Designing a nanobody against a DUF2203 domain-containing protein

The target is a DUF2203 domain-containing protein from Myxococcia, possibly just one domain of it: MTRRQYTVAEVENLIPTLEGIFTQILQLRVGLRGIERKLERAGVTIEVDEESEDEMQVASRSSQGPEAPDVRHARAVFRGFYEALSDGLEQIRTLGGEVKDLDMGLVDFPGRRGADDILLCWRLGEKRIEFWHPVDGGFANRRPLDEGISRTPSQMD

The starting nanobody, numbered sequentially along its chain, is: EVQLVESGGGLVQPGGSLRLSCAASGRTSSINYMGWFRQAPGQEREFVALIYWRGGDTDYSDSAKGRFTISRDNAKNTVYLQMNSLKPEDTGVYFCAARDIILGDYYYWGQGTQVTVSS

Co-folded model of the target and the binder:
């Protein structure tokens, strides 16, 4: 019955916070990709395996020795970046947003258009909420706001 | 680690229906999309349908629209593909895939299930 819904104004009030979180997310992703590339050049492949007891499992195609200290260190660094990114995603989710794409910086919030459930769209860099899309569409189906979109908090709650 | 196991493939006559299932197990906390891809012999793997894991948003290829429906059961960590009005052109191996939002690719893949549409 009660589904969390957002108006345009509510999401717009969150934009500065979203920008801060997303800027940090993008920096962490650069760090993650950097350590991943270093390990690939050294012949080490990282698999995401959350069943590993201590850290994400690192699969090496050419490792013939015991766990080298530099590999163990790199695995810990990778895990730290991955966990920090995951925490950032959860921060956005706690605000009510769902990140749809990290590279494009896309975040959706549930909203209403008349009686219909829709998604209010925000892309990193946009200073206002100016678009929505149907729940069965994506960014490519973005539509400008219209008179049916709830723009300000309703007196109904 | 996330493991994906497909089922429901088989041989069917043109115009028939099949329902594919994909059960996900393991740590799914960073999965944002699950979907289906297919591959005919000698062809590249092609997108069929996807569903957003948490919110239920869907998208379909042009060839799937109107005939196929993707759905999910969150309690079972399972995604379904209902395929109706099957044609010989739908023949191929159907792969379930899951996209990890942090890694940015369809990173996890099932082994595939064969669908054959032939009279």
């Amino acid at each position: 019955m009660t589904r969390r819904q957002y108006t345009v104004a509510e999401v717009e009030n969150l934009i500065p916070t979203l920008e801060g979180i997303f800027t940090q997310i993008l920096q962490l992703r650069v760090g993650l990709r950097g350590i991943e590339r270093k390990l690939e050049r050294a012949g080490v492949t990282i698999e995401v395996d959350e069943e590993s007891e201590d850290e994400m499992q690192v699969a090496s195609r050419s490792s013939q020795g015991p766990e080298a200290p530099d590999v163990r260190h790199a695995r810990a660094v990778f895990r730290g970046f991955y966990e920090a990114l995951s925490d950032g995603l959860e921060q956005i989710r706690t605000l009510g947003g769902e990140v749809k794409d990290l590279d494009m910086g896309l975040v959706d919030f549930p909203g209403r258009r008349g009686a219909d459930d829709i998604l209010l769209c925000w892309r990193l860099g946009e200073k206002r909420i100016e678009f929505w899309h149907p729940v069965d569409g994506g960014f490519a189906n973005r539509r400008p706001l219209d008179e049916g979109i709830s723009r300000t908090p309703s007196q109904m709650d | 680690e996330v493991q994906l196991v497909e089922s429901g493939g088989g041989l069917v006559q043109p115009g028939g229906s099949l329902r594919l299932s994909c059960a996900a197990s393991g740590r799914t906390s960073s999965i944002n999309y699950m979907g289906w891809f297919r591959q005919a012999p000698g062809q590249e793997r092609e997108f069929v349908a996807l569903i957003y894991w948490r919110g239920g948003d869907t998208d379909y290829s042009d060839s799937a629209k109107g005939r196929f429906t993707i759905s999910r059961d969150n309690a079972k960590n399972t995604v379904y593909l209902q395929m109706n009005s099957l044609k010989p052109e739908d023949t191929g191996v159907y792969f379930c895939a899951a996209r990890d939002i942090i890694l940015g690719d369809y990173y996890y893949w099932g082994q595939g299930t064969q669908v054959t549409v032939s009279s």

All structures and binding outcomes here are computed predictions, not laboratory measurements.

The first variant is Ser29Glu + Ile102Leu. In the binder, Ser29 of CDR1 has no steady contact, while Ile102 of CDR3 rests against the target's helical Tyr82, Leu85, Ser86 and Leu89. Honestly, this mutant looks like a step backward in predicted binding. It has no reliable pose to inspect, so either the added charge or the altered branching could be responsible.

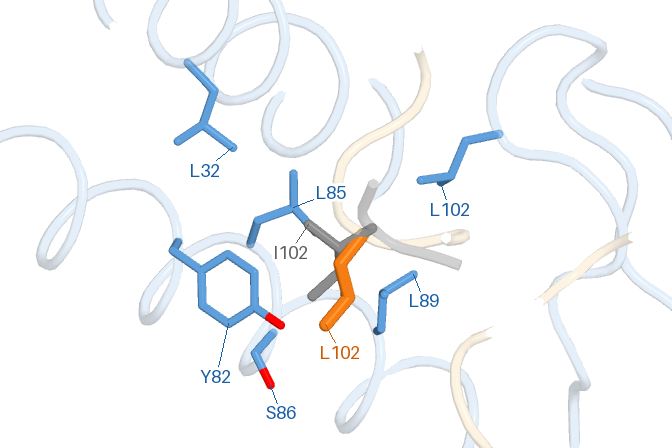
Ile102Leu near target Tyr82, Leu85, Ser86 and Leu89, with the old side chain gray, the new one orange and target residues blue. Each close-up shows one of several predicted models, with close polar atoms joined by dashes; a bond that most other predictions lack is treated as absent in the text.

Asp57 in the binder's CDR2 forms a salt bridge with target Lys100 and lies near the like-charged target Asp108. Consider Asp57Ser, which tends to worsen predicted binding. The complex cannot be placed with confidence, suggesting that the salt bridge is worth more than relief from the nearby repulsion.

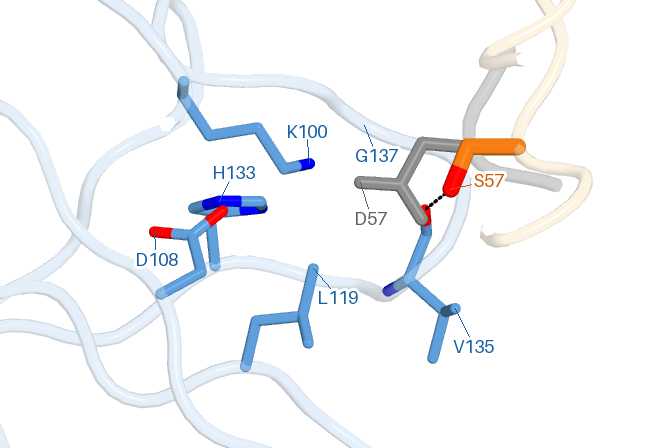
Asp57Ser with target Lys100, Asp108 and Leu119.

Asn32Tyr changes a CDR1 residue that only grazes target Lys100. Following this change, the binder is predicted to bind more weakly. No dependable pose emerges; perhaps there is too little room for a ring.

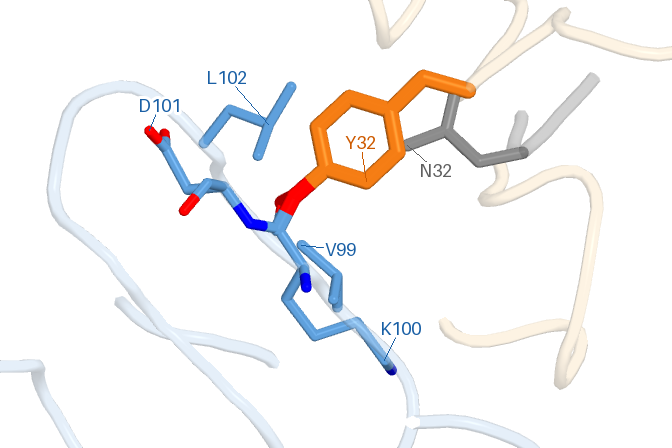
Asn32Tyr with target Val99, Lys100, Asp101 and Leu102.

Next comes Ser30Arg + Ile102Phe. The binder's Ser30 hydrogen-bonds to target Tyr82, and its Ile102 lies along the same helix. With this pair, the modelled binder grips the target worse. The pose is uncertain, and either larger side chain might crowd the helix.

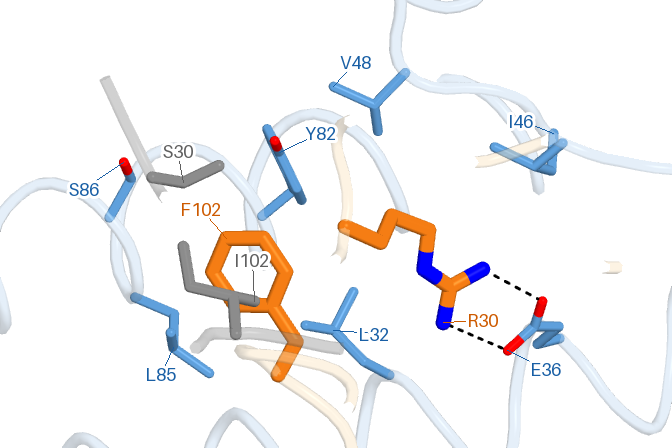
Ser30Arg + Ile102Phe with target Tyr82, Leu85 and Ser86.

Asn32Ile returns to the binder residue that brushes target Lys100. In silico, it should lower affinity, and again no trustworthy pose results. Since tyrosine and isoleucine both fare poorly, this position may need a compact polar side chain, possibly to maintain the loop's shape.

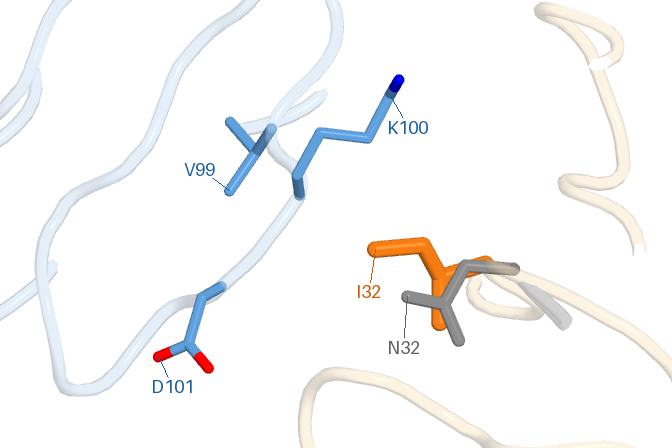
Asn32Ile with target Val99, Lys100 and Asp101.

Arg54Asp + Gly55Leu alters two CDR2 neighbors. Arg54 sits near the target's like-charged Arg93, and Gly55 has no steady contact. Honestly, this mutant looks like a large improvement in predicted binding, and it becomes the running best. Asp54 forms a salt bridge with target Arg93 and backbone hydrogen bonds with target Arg3 and Glu98, though it also approaches Glu98's negative charge. Leu55 nestles among target Arg3, Glu98, Asp108, Phe109, Pro110 and Leu119, with its own backbone hydrogen bond to Glu98. Turning repulsion into attraction and covering an unused surface are both plausible gains, but their shares cannot be separated.

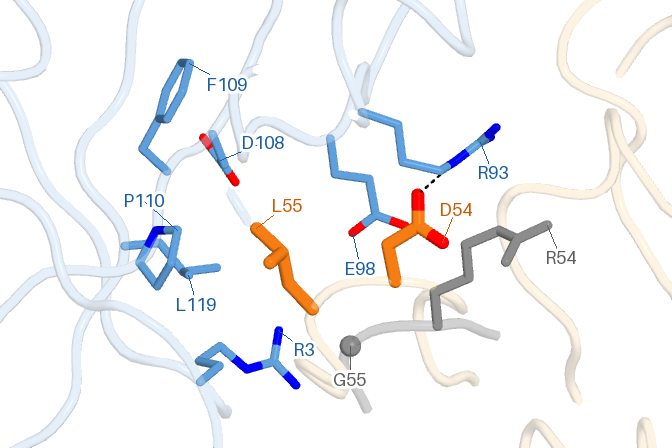
Arg54Asp + Gly55Leu with target Arg3, Arg93, Glu98, Phe109, Pro110 and Leu119.

In the running best, CDR2's Tyr52 leans on target Glu98 and Lys100, and CDR3's Leu103 on target Val48, Phe78 and Tyr82. Consider Tyr52Phe + Leu103Asp, which tends to worsen predicted binding sharply. No convincing pose remains. A carboxylate against a hydrophobic patch is likely to be costly, although the missing hydroxyl may matter too.

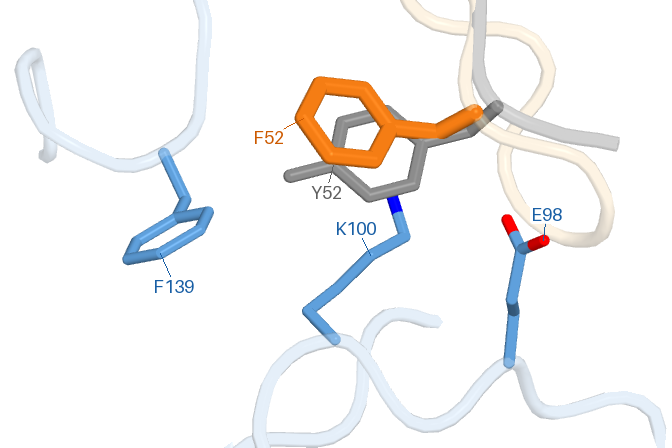
Tyr52Phe, laid onto the earlier design's pose, with target Glu98, Lys100 and Phe139.

Tyr107Leu changes a CDR3 residue with no steady target contact. Following this change, the binder is predicted to bind more strongly, so it is carried forward. Leu107 makes no steady contact either, and the binder's Tyr52 loses its packing on target Glu98. The contacts do not explain the gain.

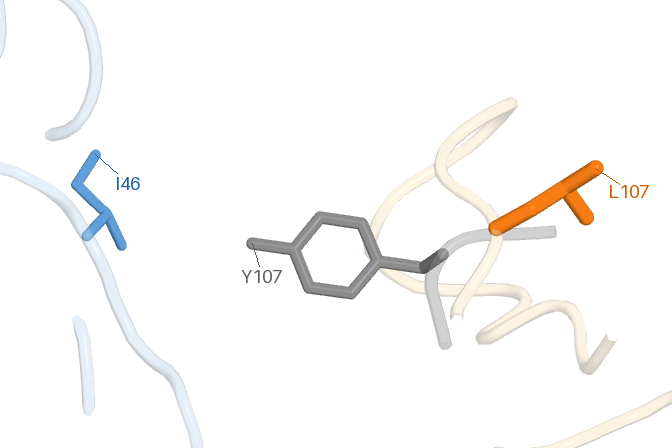
Tyr107Leu with target Ile46.

Ser30Asn replaces the CDR1 serine that hydrogen-bonds to target Tyr82. With it, the modelled binder grips the target better, making this the new running best. Asn30 hydrogen-bonds to both Tyr82 and Ser86 on the target, probably because the longer amide can reach two partners. The pose also shifts: the binder's Glu1 leaves the like-charged target Glu47 and loses a backbone hydrogen bond to target Asp49, while Asp54 stops packing on target Arg93.

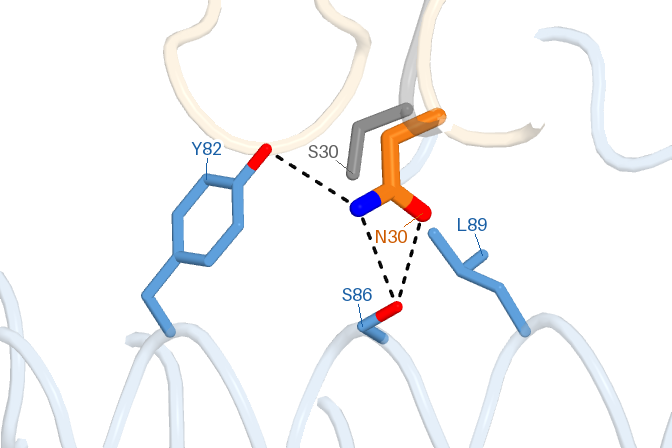
Ser30Asn with target Tyr82, Ser86 and Leu89.

Ile102Leu + Leu103Phe changes two CDR3 residues. Ile102 now has a backbone hydrogen bond to target Arg29 as well as its helix packing, and Leu103 touches target Tyr82. In silico, the pair should lower affinity. Leu102 keeps target Tyr82, Leu85 and Leu89 but loses Arg29 and Ser86, while Phe103 reaches target Leu32, Phe78 and Tyr82. The binder's Asp100 also stops packing on Tyr82. The new contacts apparently fail to repay those lost.

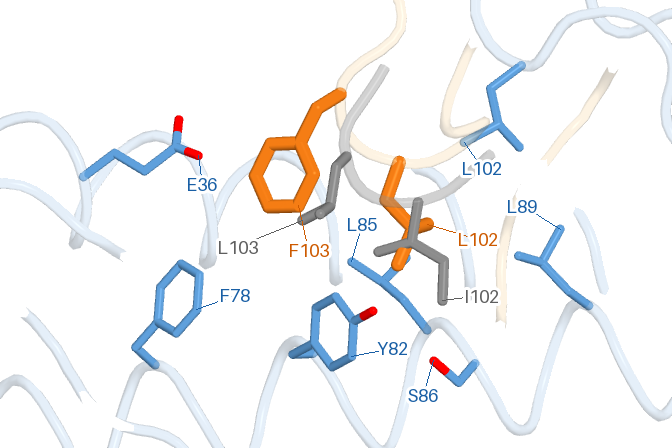
Ile102Leu + Leu103Phe with target Phe78, Tyr82, Leu85, Ser86 and Leu89.

In Asn30Arg + Ile101Val, the outgoing asparagine bonds to target Tyr82 and Ser86, and the CDR3 isoleucine contacts target Val99 and Leu102. Honestly, this mutant looks like a step backward in predicted binding. In a shifted pose, Arg30 gains a salt bridge to target Glu50 and keeps the Ser86 bond, but merely packs against Tyr82. Val101 touches target Leu89 instead of the earlier partners, and the binder's Ser29 loses a backbone hydrogen bond to target Arg93. A new salt bridge may not offset the hydrogen bonds and packing given up.

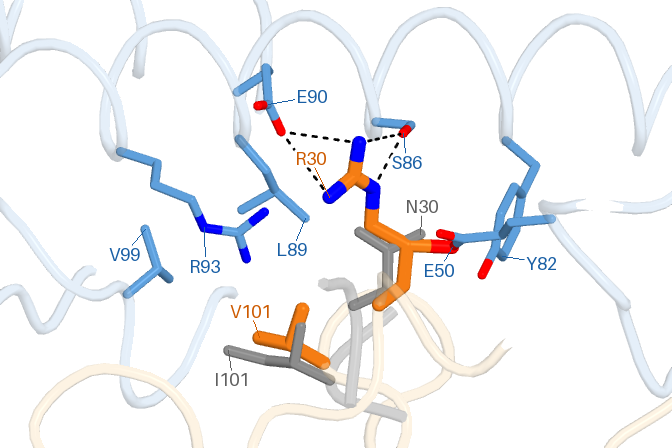
Asn30Arg + Ile101Val with target Glu50, Tyr82, Ser86, Leu89 and Val99.

Tyr52Trp + Ile101Val changes the binder's ring on target Lys100 and its contact with target Val99 and Leu102. Consider this pair, which tends to leave predicted binding about the same; the running best stays. Trp52 still rests on Lys100, and Val101 again turns to target Leu89. Both changes may be tolerated, which would point to Arg30 in the previous variant, but they could also offset each other.

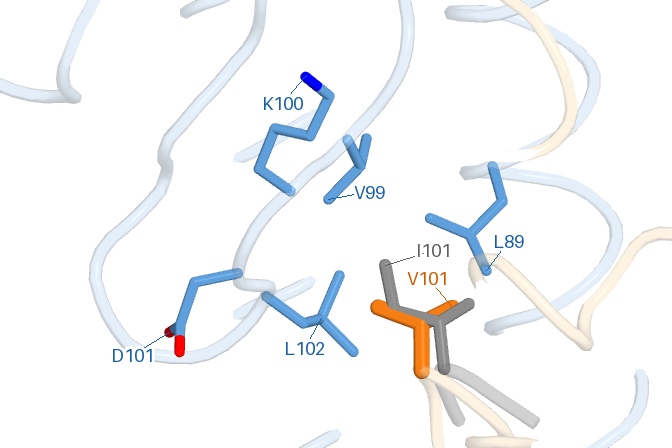
Ile101Val with target Leu89, Val99 and Leu102.

Leu103Phe now appears alone, replacing the binder leucine that touches target Tyr82. Following this change, the binder is predicted to bind more weakly. Phe103 contacts target Val48, Phe78 and Tyr82, but the pose shifts and the binder's Asp105 nears the like-charged target Asp103. As in the earlier Phe103 variant, the binder's Asp100 loses its packing on Tyr82, so the ring probably disturbs how the loop sits.

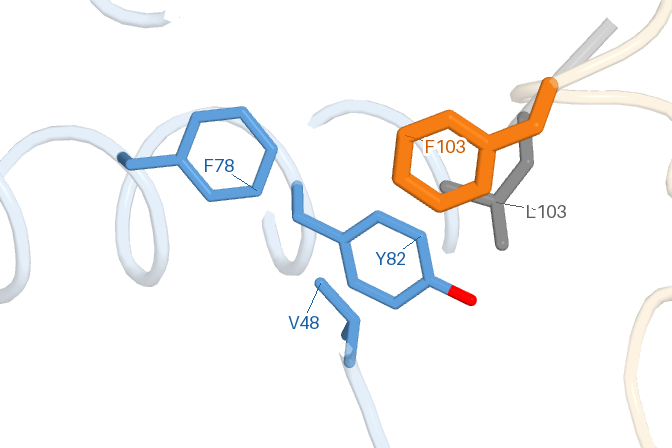
Leu103Phe with target Val48, Phe78 and Tyr82.

Tyr52Arg replaces the binder ring lying on target Lys100. With it, the modelled binder grips the target far worse. Arg52 forms a salt bridge with target Asp108 and touches target Glu98 and Phe139, but brings a positive charge beside Lys100. The pose moves, costing Asp54 its backbone hydrogen bond to target Glu98 and Leu55 its contact with target Phe109. Repulsion and an unseated CDR2 likely outweigh the new ion pair.

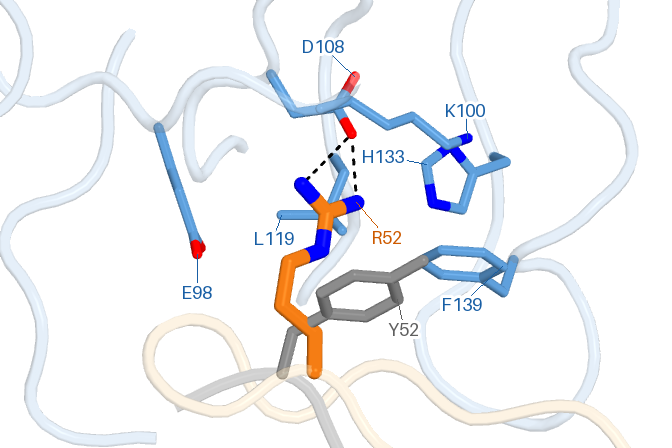
Tyr52Arg with target Glu98, Lys100, Asp108 and Phe139.

Leu55Gly + Arg99Leu changes the CDR2 leucine set among target Phe109, Pro110, Leu119 and their neighbors, plus a CDR3 arginine that skims target Lys100 and Asp101. In silico, the pair should lower affinity greatly. No credible pose is found. This fits an anchoring role for Leu55, though the change at 99 may contribute.

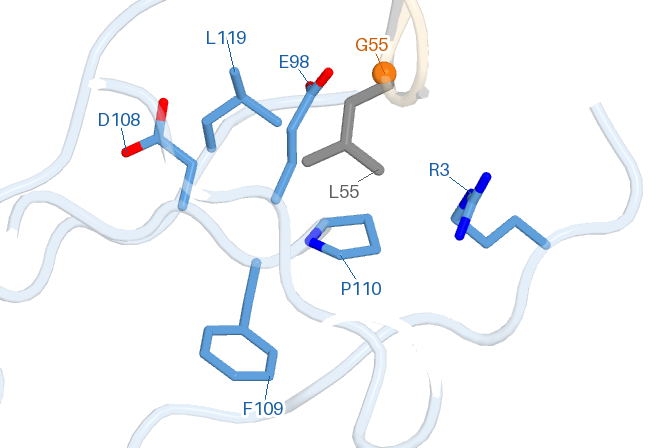
Leu55Gly, laid onto the earlier design's pose, with target Arg3, Glu98, Phe109, Pro110 and Leu119.

The best design overall carries Ser30Asn + Arg54Asp + Gly55Leu + Tyr107Leu. It is predicted to bind far better than the start, with a confidently modelled interface.

Its sequence is: EVQLVESGGGLVQPGGSLRLSCAASGRTSNINYMGWFRQAPGQEREFVALIYWDLGDTDYSDSAKGRFTISRDNAKNTVYLQMNSLKPEDTGVYFCAARDIILGDYLYWGQGTQVTVSS

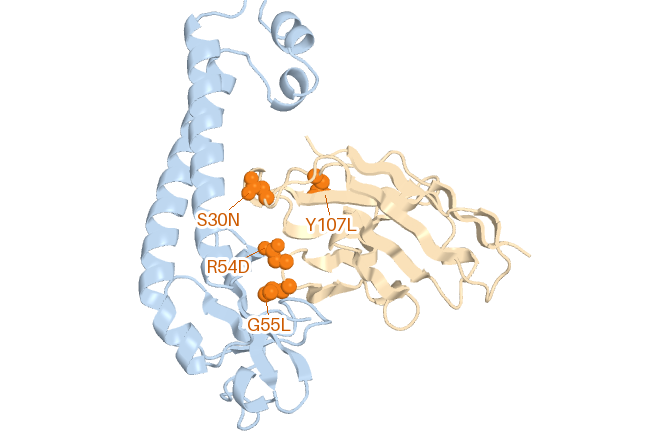
The final complex, with the target pale blue, the binder pale orange and side chains that differ from the start as orange spheres.

The predictions favor a binder that holds both the target's helix and its neighboring strands. In CDR2, they favor aspartates at 54 and 57 facing target Arg93 and Lys100, together with leucine at 55 against target Phe109, Pro110 and Leu119. Binder position 52 appears to suit an aromatic ring lying on Lys100.

Along the helix, they favor asparagine at binder position 30, bonding to target Tyr82 and Ser86, while the binder's Asp100 also bonds to Tyr82. Aliphatic side chains at binder positions 101 to 103 supply the packing, with isoleucine at 102 and leucine at 103 the best supported. Leucine at 107 is favored for reasons the contacts leave open.

The predictions argue against arginine at binder position 52, phenylalanine at 103, tyrosine or isoleucine at 32, and giving up the salt bridge at 57. On evidence from paired changes only, they also discourage arginine at 30, aspartate at 103, glycine at 55, and leucine or phenylalanine at 102. An added contact seems of little use when it displaces those already holding the binder in place.